# Mutating a minibinder against the RNA polymerase alpha subunit

The target was the RNA polymerase alpha subunit from Bdelloidea, possibly a single domain of it.

Target sequence: MIRGGMVGLATPRIVHGCTTRNESNGSVYVRILYEPIRGQEGDIHERRVEFQLAKGRQTHIEEEEFDMGSYQIREAIRTVEVTRANGQIQEINAPFDNVNAIELDWLFIIEDRNIRSLERSSR

Starting binder sequence: GEYAIKIGETLKVPMEVNGKDYTLYIRRESKTTLIALFANKDKIVILEISLDGLSYKIKAHPYEGIPDIVKAVRKFLDKNLKEILKNN

Here is the predicted structure of the unmutated complex.
């Protein structure tokens, strides 16, 4: 784990894994979009994770890695997208509110009219 | 030696990559882990280095220009890692 202020510099604001919790009044469809990565052969790697999330439930999304040969990239979450039962689509994008360091399990709360980037998850 | 570091210590090395000046900070986190931080005034790149004897693996975050930075760090480690790890 990288701690902020190692040499007096601000830590990057990055989320590698998260927990989404549905505190809205209905079921939602969630898409987690990762930062695109250009692979060794110039191909663009675009990972996403999608799932239905019932009212009152939560889902944990683990960190993912992408192999570059001489190193591994720890993939970063770029977008949390929510589609509501009425078809309305809402999203929030990195850098996320309240994220001030590299985070391995960040809590996003889905409410009726917004998506909150809140705090480290204590699942 | 000049590059030997104990656990918890940080080595500071000026380094140029693609015509840009950076400072490489290497902190020894444990017997098997180094943290490398490539920084200038506007940018910080963090690399996690896992050690197995004098062999190593690098993990990075998705930063712009990361391949050239990794190449520079690997060149430095290939030359200096034995000295860096000298203090057991």

Every structure and binding outcome here came from prediction, and nothing was measured.

## 1. p.Val70Phe

The first mutation, p.Val70Phe, enlarged a residue on the binder's helix that rested against target Tyr71. Predicted affinity was far lower, so the starting sequence remained the working design. The mutant could not be placed reliably on the target, perhaps because a phenyl ring needed more room than Tyr71 allowed.

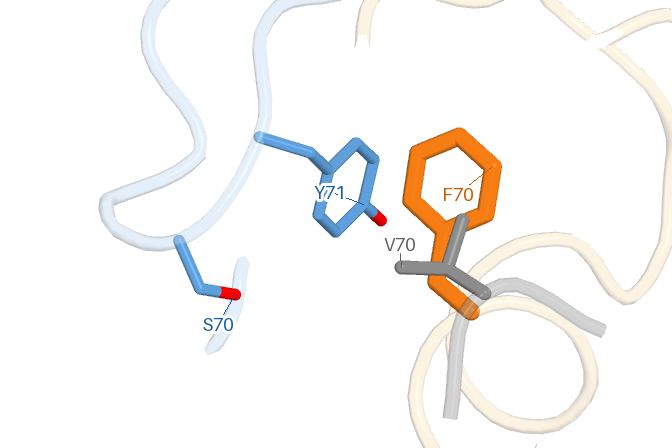
The p.Val70Phe site with target Ser70 and Tyr71, showing the old side chain in gray, the new in orange and target residues in blue. Here and below, any dashes link polar atoms that lie close in one sampled model; the text follows the consensus of the predictions, so the two can differ.

## 2. p.Tyr25Leu and p.Ala60Trp

Binder Tyr25 touched target Val7. Ala60, on the binder's fifth strand, lay against target Tyr71 and formed backbone hydrogen bonds with target Gln72 and Arg74. Replacing both gave much lower predicted affinity. No dependable complex emerged. Tryptophan may have pushed the paired strands apart, although neither mutation was tested alone.

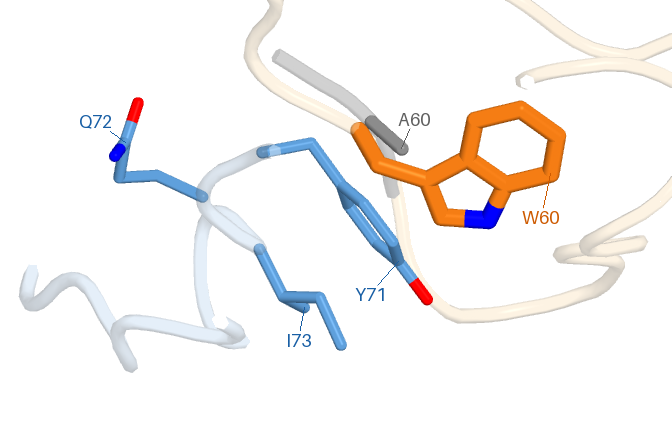
Binder p.Ala60Trp beside target Tyr71, Gln72 and Ile73.

## 3. p.Leu34Ala and p.Pro62Met

Leu34, on the binder's third strand, had no lasting target contact, while loop residue Pro62 sat against target Ile73 and Ala76. Predicted affinity was far higher, and this mutant became the working design.

Ala34 stayed out of contact, Met62 reached target Ile37, and the binder shifted. Its Tyr25, Leu37 and Lys43 now met target Leu9, while its His61 left target Ile14 and His16. The new seating may explain the gain, which could not be assigned to either mutation.

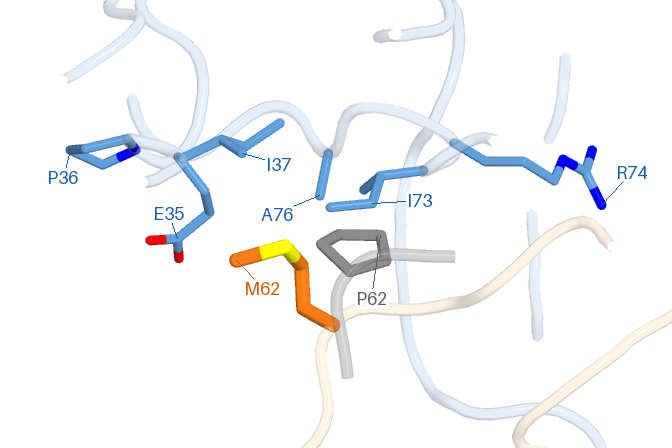
Binder p.Pro62Met with target Ile37, Ile73 and Ala76.

## 4. p.Glu29Ile, p.Ile44Gly and p.Ala60Arg

Binder Glu29 grazed target Arg3, loop residue Ile44 covered target Pro12, and Ala60 adjoined target Tyr71. The triple mutant had far lower predicted affinity than the working design. Its placement was uncertain. Crowding by arginine and the loss of isoleucine's nonpolar surface were both plausible causes.

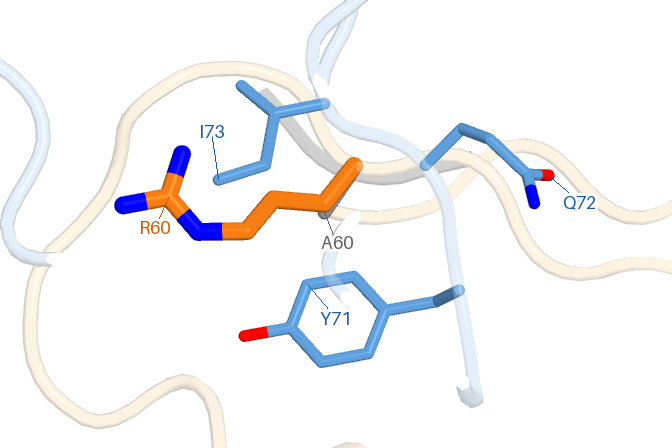
Binder p.Ala60Arg near target Tyr71, Gln72 and Ile73.

## 5. p.Lys43Gly, p.His61Tyr and p.Met62Pro

In the binder's loops, Lys43 touched target Gly8 and Leu9 and made a backbone hydrogen bond with Ala10. Binder His61 met target Pro12, Arg74 and Ile102, and Met62 met target Ile37. Predicted affinity came out higher, and all three mutations were carried forward.

Gly43 kept the backbone bond, which needs no side chain. Tyr61 retained histidine's partners, added target Ile14 and His16, and hydrogen-bonded to target Arg74. The restored Pro62 returned to target Ile73 and Ala76. Fuller packing by this loop probably helped, though the individual effects were not separated.

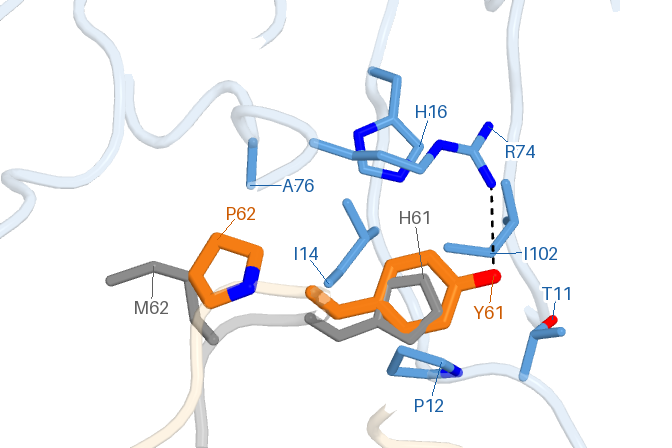
Binder p.His61Tyr and p.Met62Pro among target Pro12, Ile14, His16, Arg74, Ala76 and Ile102.

## 6. p.Ile35Val, p.Lys59Glu and p.Tyr61Asp

Binder Ile35 brushed target Met6, Lys59 formed a salt bridge with target Glu65, and Tyr61 covered the patch around target Pro12. Together the mutations lowered predicted affinity.

Val35 still only brushed Met6, but Glu59 put a negative charge beside Glu65. Asp61 gained a salt bridge to target Arg74 and a hydrogen bond to His16, which apparently did not offset the repulsion and the lost ring packing.

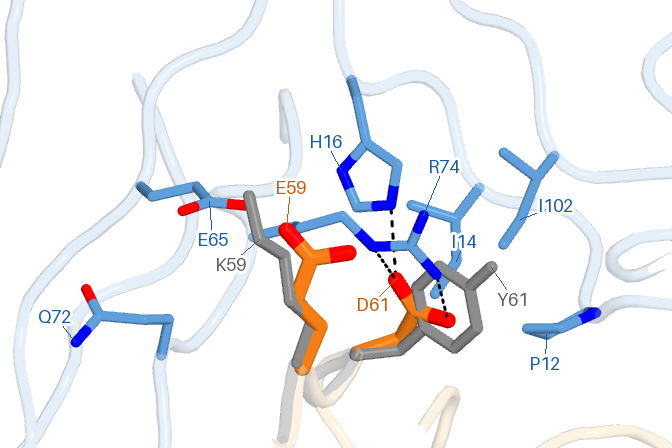
Binder p.Tyr61Asp and p.Lys59Glu with target His16, Glu65 and Arg74.

## 7. p.Val70Arg

This mutation put a long, charged side chain where binder Val70 met target Tyr71. Predicted affinity fell far below that of the working design. No trustworthy bound arrangement was found, as with phenylalanine, suggesting that bulk suited this position poorly.

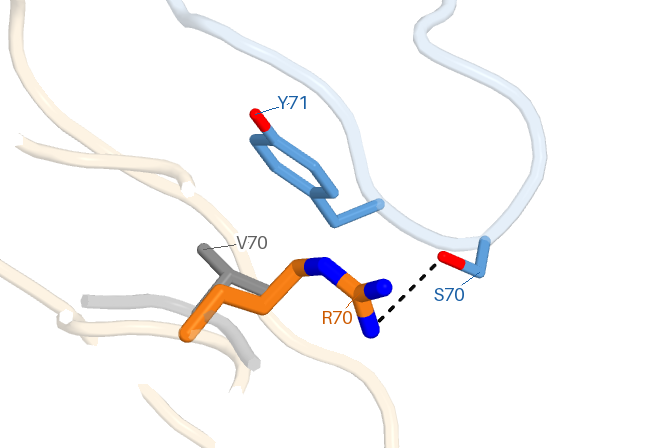
Binder p.Val70Arg next to target Ser70 and Tyr71.

## 8. p.Tyr25Ile, p.Leu37His and p.Ala60Leu

Binder strand residues Tyr25 and Leu37 both contacted target Met6 and Leu9, while Ala60 lay against target Tyr71. The result was a much lower predicted affinity. The complex was too uncertain to interpret, but enlarging position 60 was again a suspect.

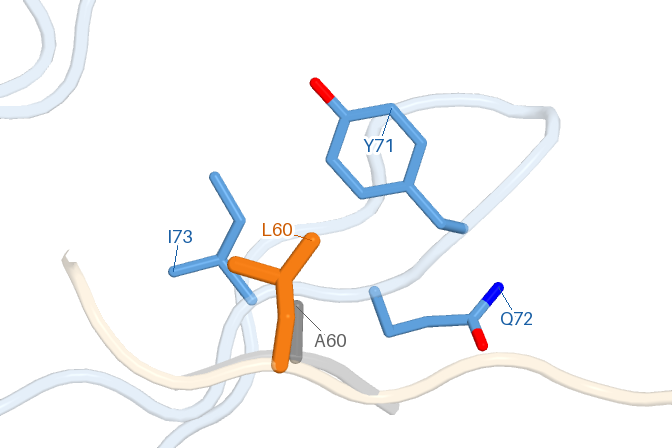
Binder p.Ala60Leu alongside target Tyr71, Gln72 and Ile73.

## 9. p.Ala60Pro

Here only binder Ala60 changed, the residue whose backbone paired with target Gln72 and Arg74. Predicted affinity was far lower. The mutant found no convincing position on the target. Proline lacks an amide hydrogen and restricts the backbone, so it probably disrupted the strand pairing.

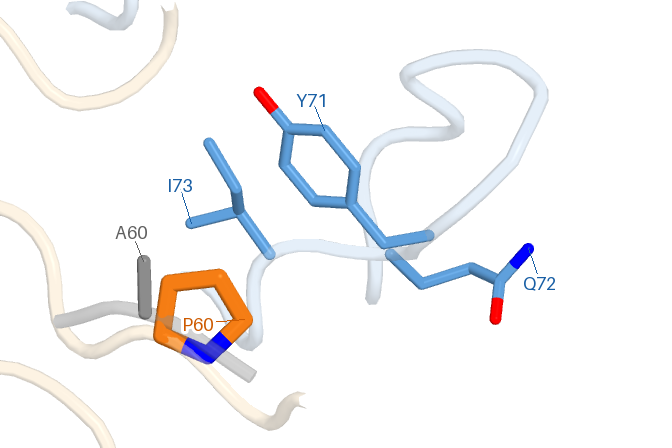
Binder p.Ala60Pro with target Tyr71, Gln72 and Ile73.

## 10. p.Leu37Pro and p.Tyr61Arg

Binder Leu37 lay on target Met6 and Leu9, and Tyr61 both packed against and hydrogen-bonded to target Arg74. This pair sharply lowered predicted affinity.

Pro37 kept leucine's partners. Arg61 preserved much of the packing and hydrogen-bonded to target His16, but brought its positive charge close to target Arg74. That repulsion, or strain from proline within a strand, could have been responsible.

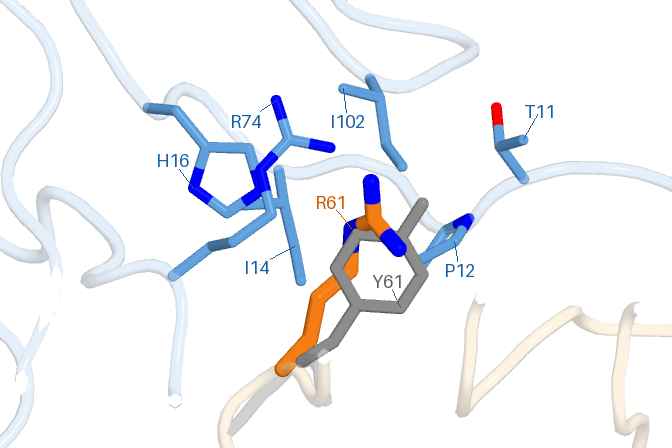
Binder p.Tyr61Arg among target Pro12, Ile14, His16, Arg74 and Ile102.

## 11. p.Ala60Thr and p.Val70Gln

Binder Ala60 and Val70, both touching target Tyr71, were exchanged for larger, polar residues. The mutant's predicted affinity was much lower. No reliable complex was obtained, possibly because the space around the ring favored compact, nonpolar groups.

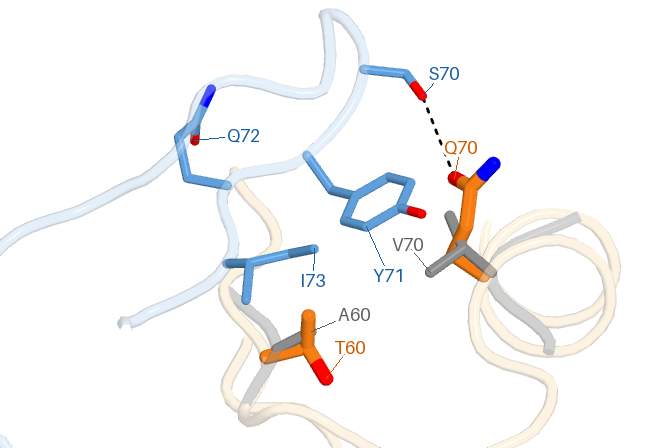
Binder p.Ala60Thr and p.Val70Gln near target Ser70, Tyr71, Gln72 and Ile73.

## 12. p.Val45Phe and p.Lys59Tyr

Binder loop residue Val45 touched target Leu9 and bonded through its backbone to Ala10, while Lys59 paired with target Glu65. With both made aromatic, predicted affinity was far lower.

Phe45 kept the backbone bond and spread across target Ala10, Thr11, Pro12 and Ile102. Tyr59 lay against target Gln72 and Arg74. The Glu65 salt bridge vanished, as did one between binder Glu48 and target Arg74, so lost charge pairing may have outweighed the added packing.

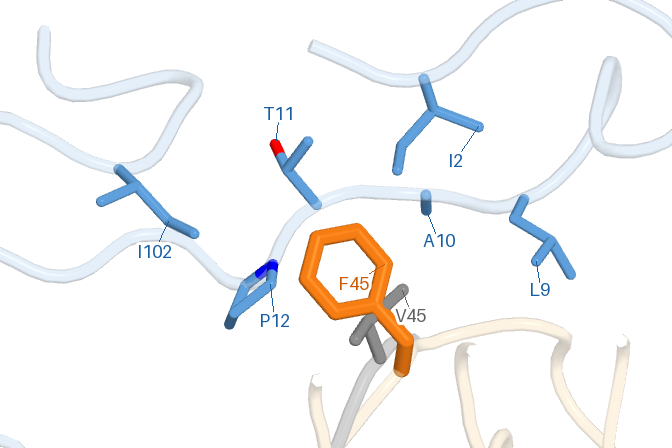
Binder p.Val45Phe with target Leu9, Ala10, Thr11, Pro12 and Ile102.

## 13. p.Thr10Ile and p.Val70Ala

Thr10, on the binder's first strand, touched target Gly5 and Met6, and Val70 touched target Tyr71. Predicted affinity was essentially unchanged, and the working design was kept. Both replacements held the same partners, although binder Ala60 lost contact with Tyr71. Position 70 seemed to tolerate shrinking better than growing.

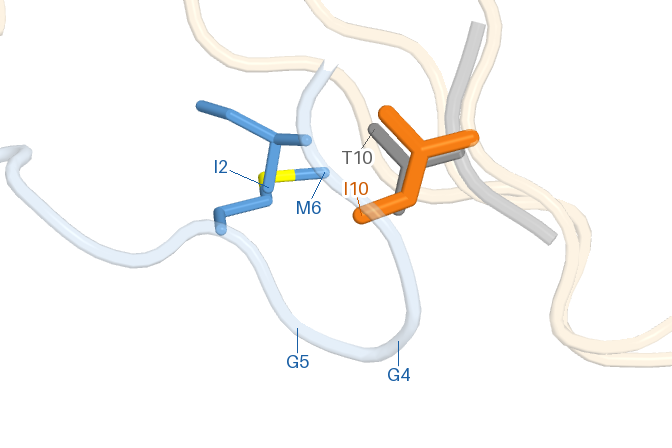
Binder p.Thr10Ile beside target Ile2, Gly4, Gly5 and Met6.

## 14. p.Arg27Lys, p.Ala60Leu and p.Pro62Asp

Binder Arg27 lay against the like-charged target Arg3, Ala60 paired with the target strand, and Pro62 rested on target Ile73 and Ala76. Far lower predicted affinity followed.

Leu60 touched target Tyr71 and Ile73 and kept the backbone bond to Gln72, but lost the one to target Arg74. Asp62 only skimmed target Pro12, as Lys27 did Gly5 and Met6. Weakened strand pairing and the loss of proline's packing were likely contributors.

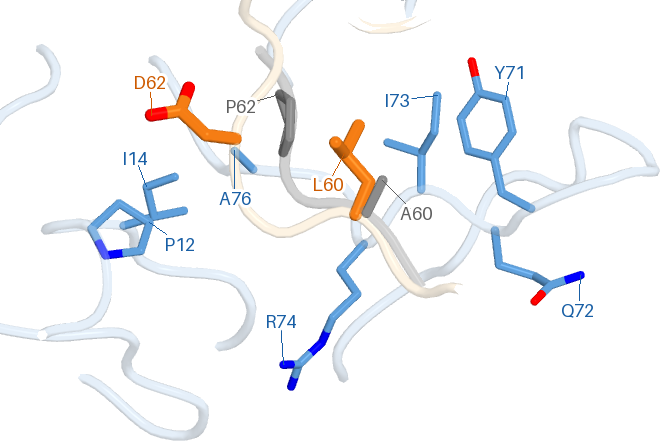
Binder p.Ala60Leu and p.Pro62Asp with target Pro12, Tyr71, Gln72, Ile73, Arg74 and Ala76.

## 15. p.Pro67Leu

Pro67, in the binder's helix, made only glancing contact with target Tyr71. Leucine left predicted affinity about level and was not adopted. It reached target Gln40, Met68 and Tyr71, but binder Ile66 lost its own contact with Tyr71, so the changes may have cancelled out.

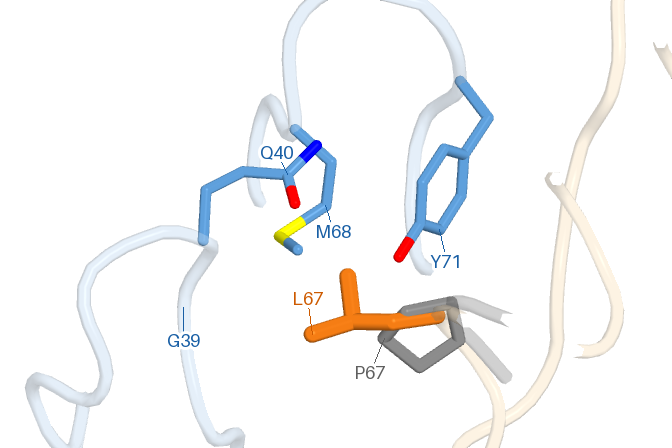
Binder p.Pro67Leu near target Gln40, Met68 and Tyr71.

## 16. p.Leu37Glu

An acidic side chain replaced Leu37, which lay against target Met6 and Leu9 from the binder's third strand. Predicted affinity was higher, making this the new working design.

Glu37 still packed against Met6 and also hydrogen-bonded to its backbone. Binder Arg27 and Ile35 closed onto Met6, and Ala39 met Leu9, although binder Glu48 lost its salt bridge to target Arg74. Glutamate may have suited the site by offering a nonpolar stem for packing and a polar tip for exposed backbone.

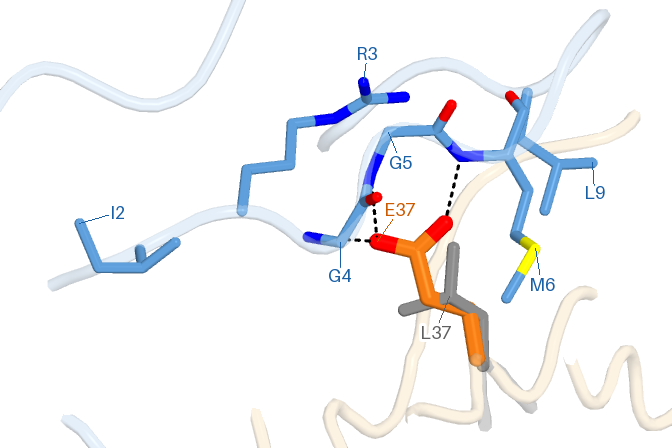
Binder p.Leu37Glu with target Arg3, Gly4, Gly5, Met6 and Leu9.

## 17. p.Tyr25Phe, p.Ile26Leu and p.Glu37Leu

Binder Tyr25 contacted target Met6 and Leu9, Ile26 scarcely reached Met6, and Glu37 bonded to the Met6 backbone. This mutant had lower predicted affinity.

Phe25 and Leu26 reproduced the old contacts. Leu37 regained Leu9 but could not make the hydrogen bond, and binder Arg27 and Ala39 lost their packing. The reversion at position 37 was the likeliest cause, given its isolated effect in the previous mutant.

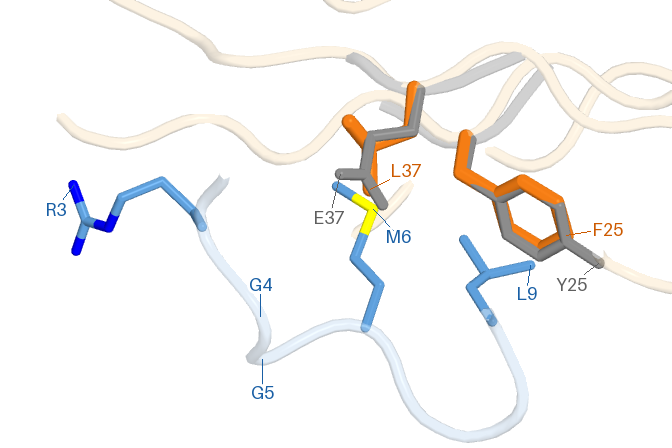
Binder p.Glu37Leu and p.Tyr25Phe beside target Met6 and Leu9.

## 18. p.Ile35Arg, p.Ile58Leu and p.Tyr61His

Binder Ile35 rested on target Met6, Ile58 on target Tyr71, and Tyr61 on the patch including target Ile14 and His16. Predicted affinity was lower than the working design's.

Arg35 hardly reached Met6, and Leu58 left Tyr71 while keeping its backbone bond to target Gln72. His61 hydrogen-bonded to His16 but no longer packed against it or Ile14. Thinner packing at any of these sites could explain the decline.

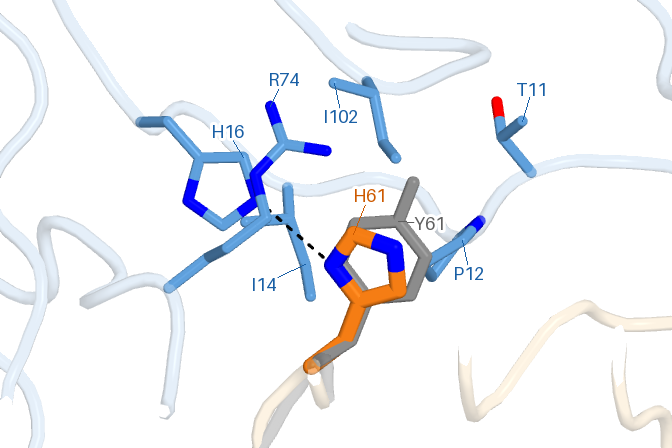
Binder p.Tyr61His among target Pro12, Ile14, His16, Arg74 and Ile102.

## 19. p.Tyr25His and p.Glu37Gln

Binder Tyr25 touched target Met6 and Leu9, and Glu37 hydrogen-bonded to the Met6 backbone. Predicted affinity hardly moved, and the working design stood. His25 and Gln37 each contacted Met6 and Leu9, without that hydrogen bond. The bond therefore seemed dispensable here, and the contacts did not fully explain glutamate's advantage over leucine.

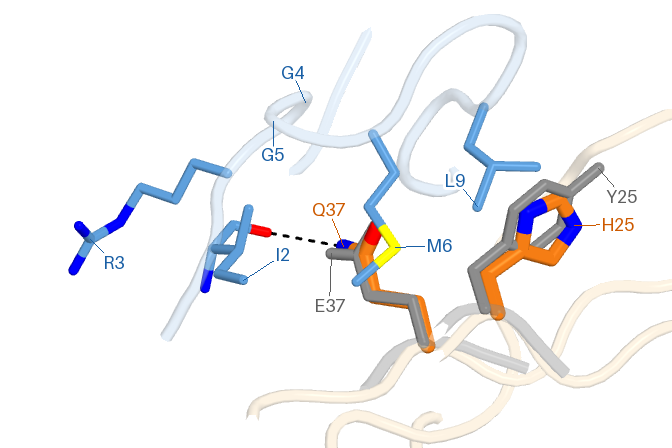
Binder p.Glu37Gln and p.Tyr25His near target Met6 and Leu9.

## The best design and what the target favored

Mutant 16 was the best overall, with far higher predicted affinity than the start and a confidently modelled interface. It carried p.Leu34Ala, p.Leu37Glu, p.Lys43Gly and p.His61Tyr.

Final binder sequence: GEYAIKIGETLKVPMEVNGKDYTLYIRRESKTTAIAEFANKDGIVILEISLDGLSYKIKAYPYEGIPDIVKAVRKFLDKNLKEILKNN

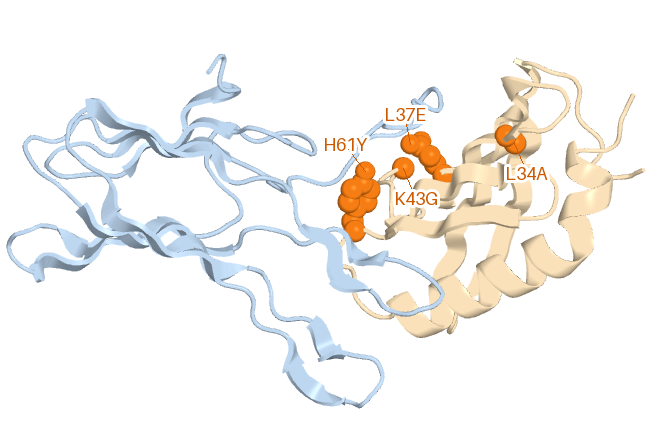
The final complex, with the target in pale blue, the binder in pale orange and side chains that differ from the start as orange spheres.

The predictions favored intact backbone pairing of binder Ile58 and Ala60 with the target strand bearing Gln72 and Arg74. Every mutant that replaced Ala60 had far lower predicted affinity, although only proline was tested alone. Target Tyr71 was surrounded by nonpolar binder residues 58, 60, 66 and 70. Position 70 accepted valine or alanine, whereas phenylalanine and arginine were strongly disfavored.

Nearby, the preferred binders had a positive Lys59 facing target Glu65, an aromatic Tyr61 across target Pro12, Ile14, His16, Arg74 and Ile102, and a nonpolar residue at 62, where proline met target Ile73 and Ala76. These preferences came from combined mutations, as did the warning against placing like charges beside target Glu65 or Arg74.

Along the target's N-terminal loop, binder Tyr25, Arg27, Ile35 and Ala39 packed around Met6 and Leu9, while Gly43 and Val45 held the backbone of target Ala10. At binder position 37, the predictions favored a flexible side chain with a polar tip over leucine: glutamate, or glutamine when accompanied by His25.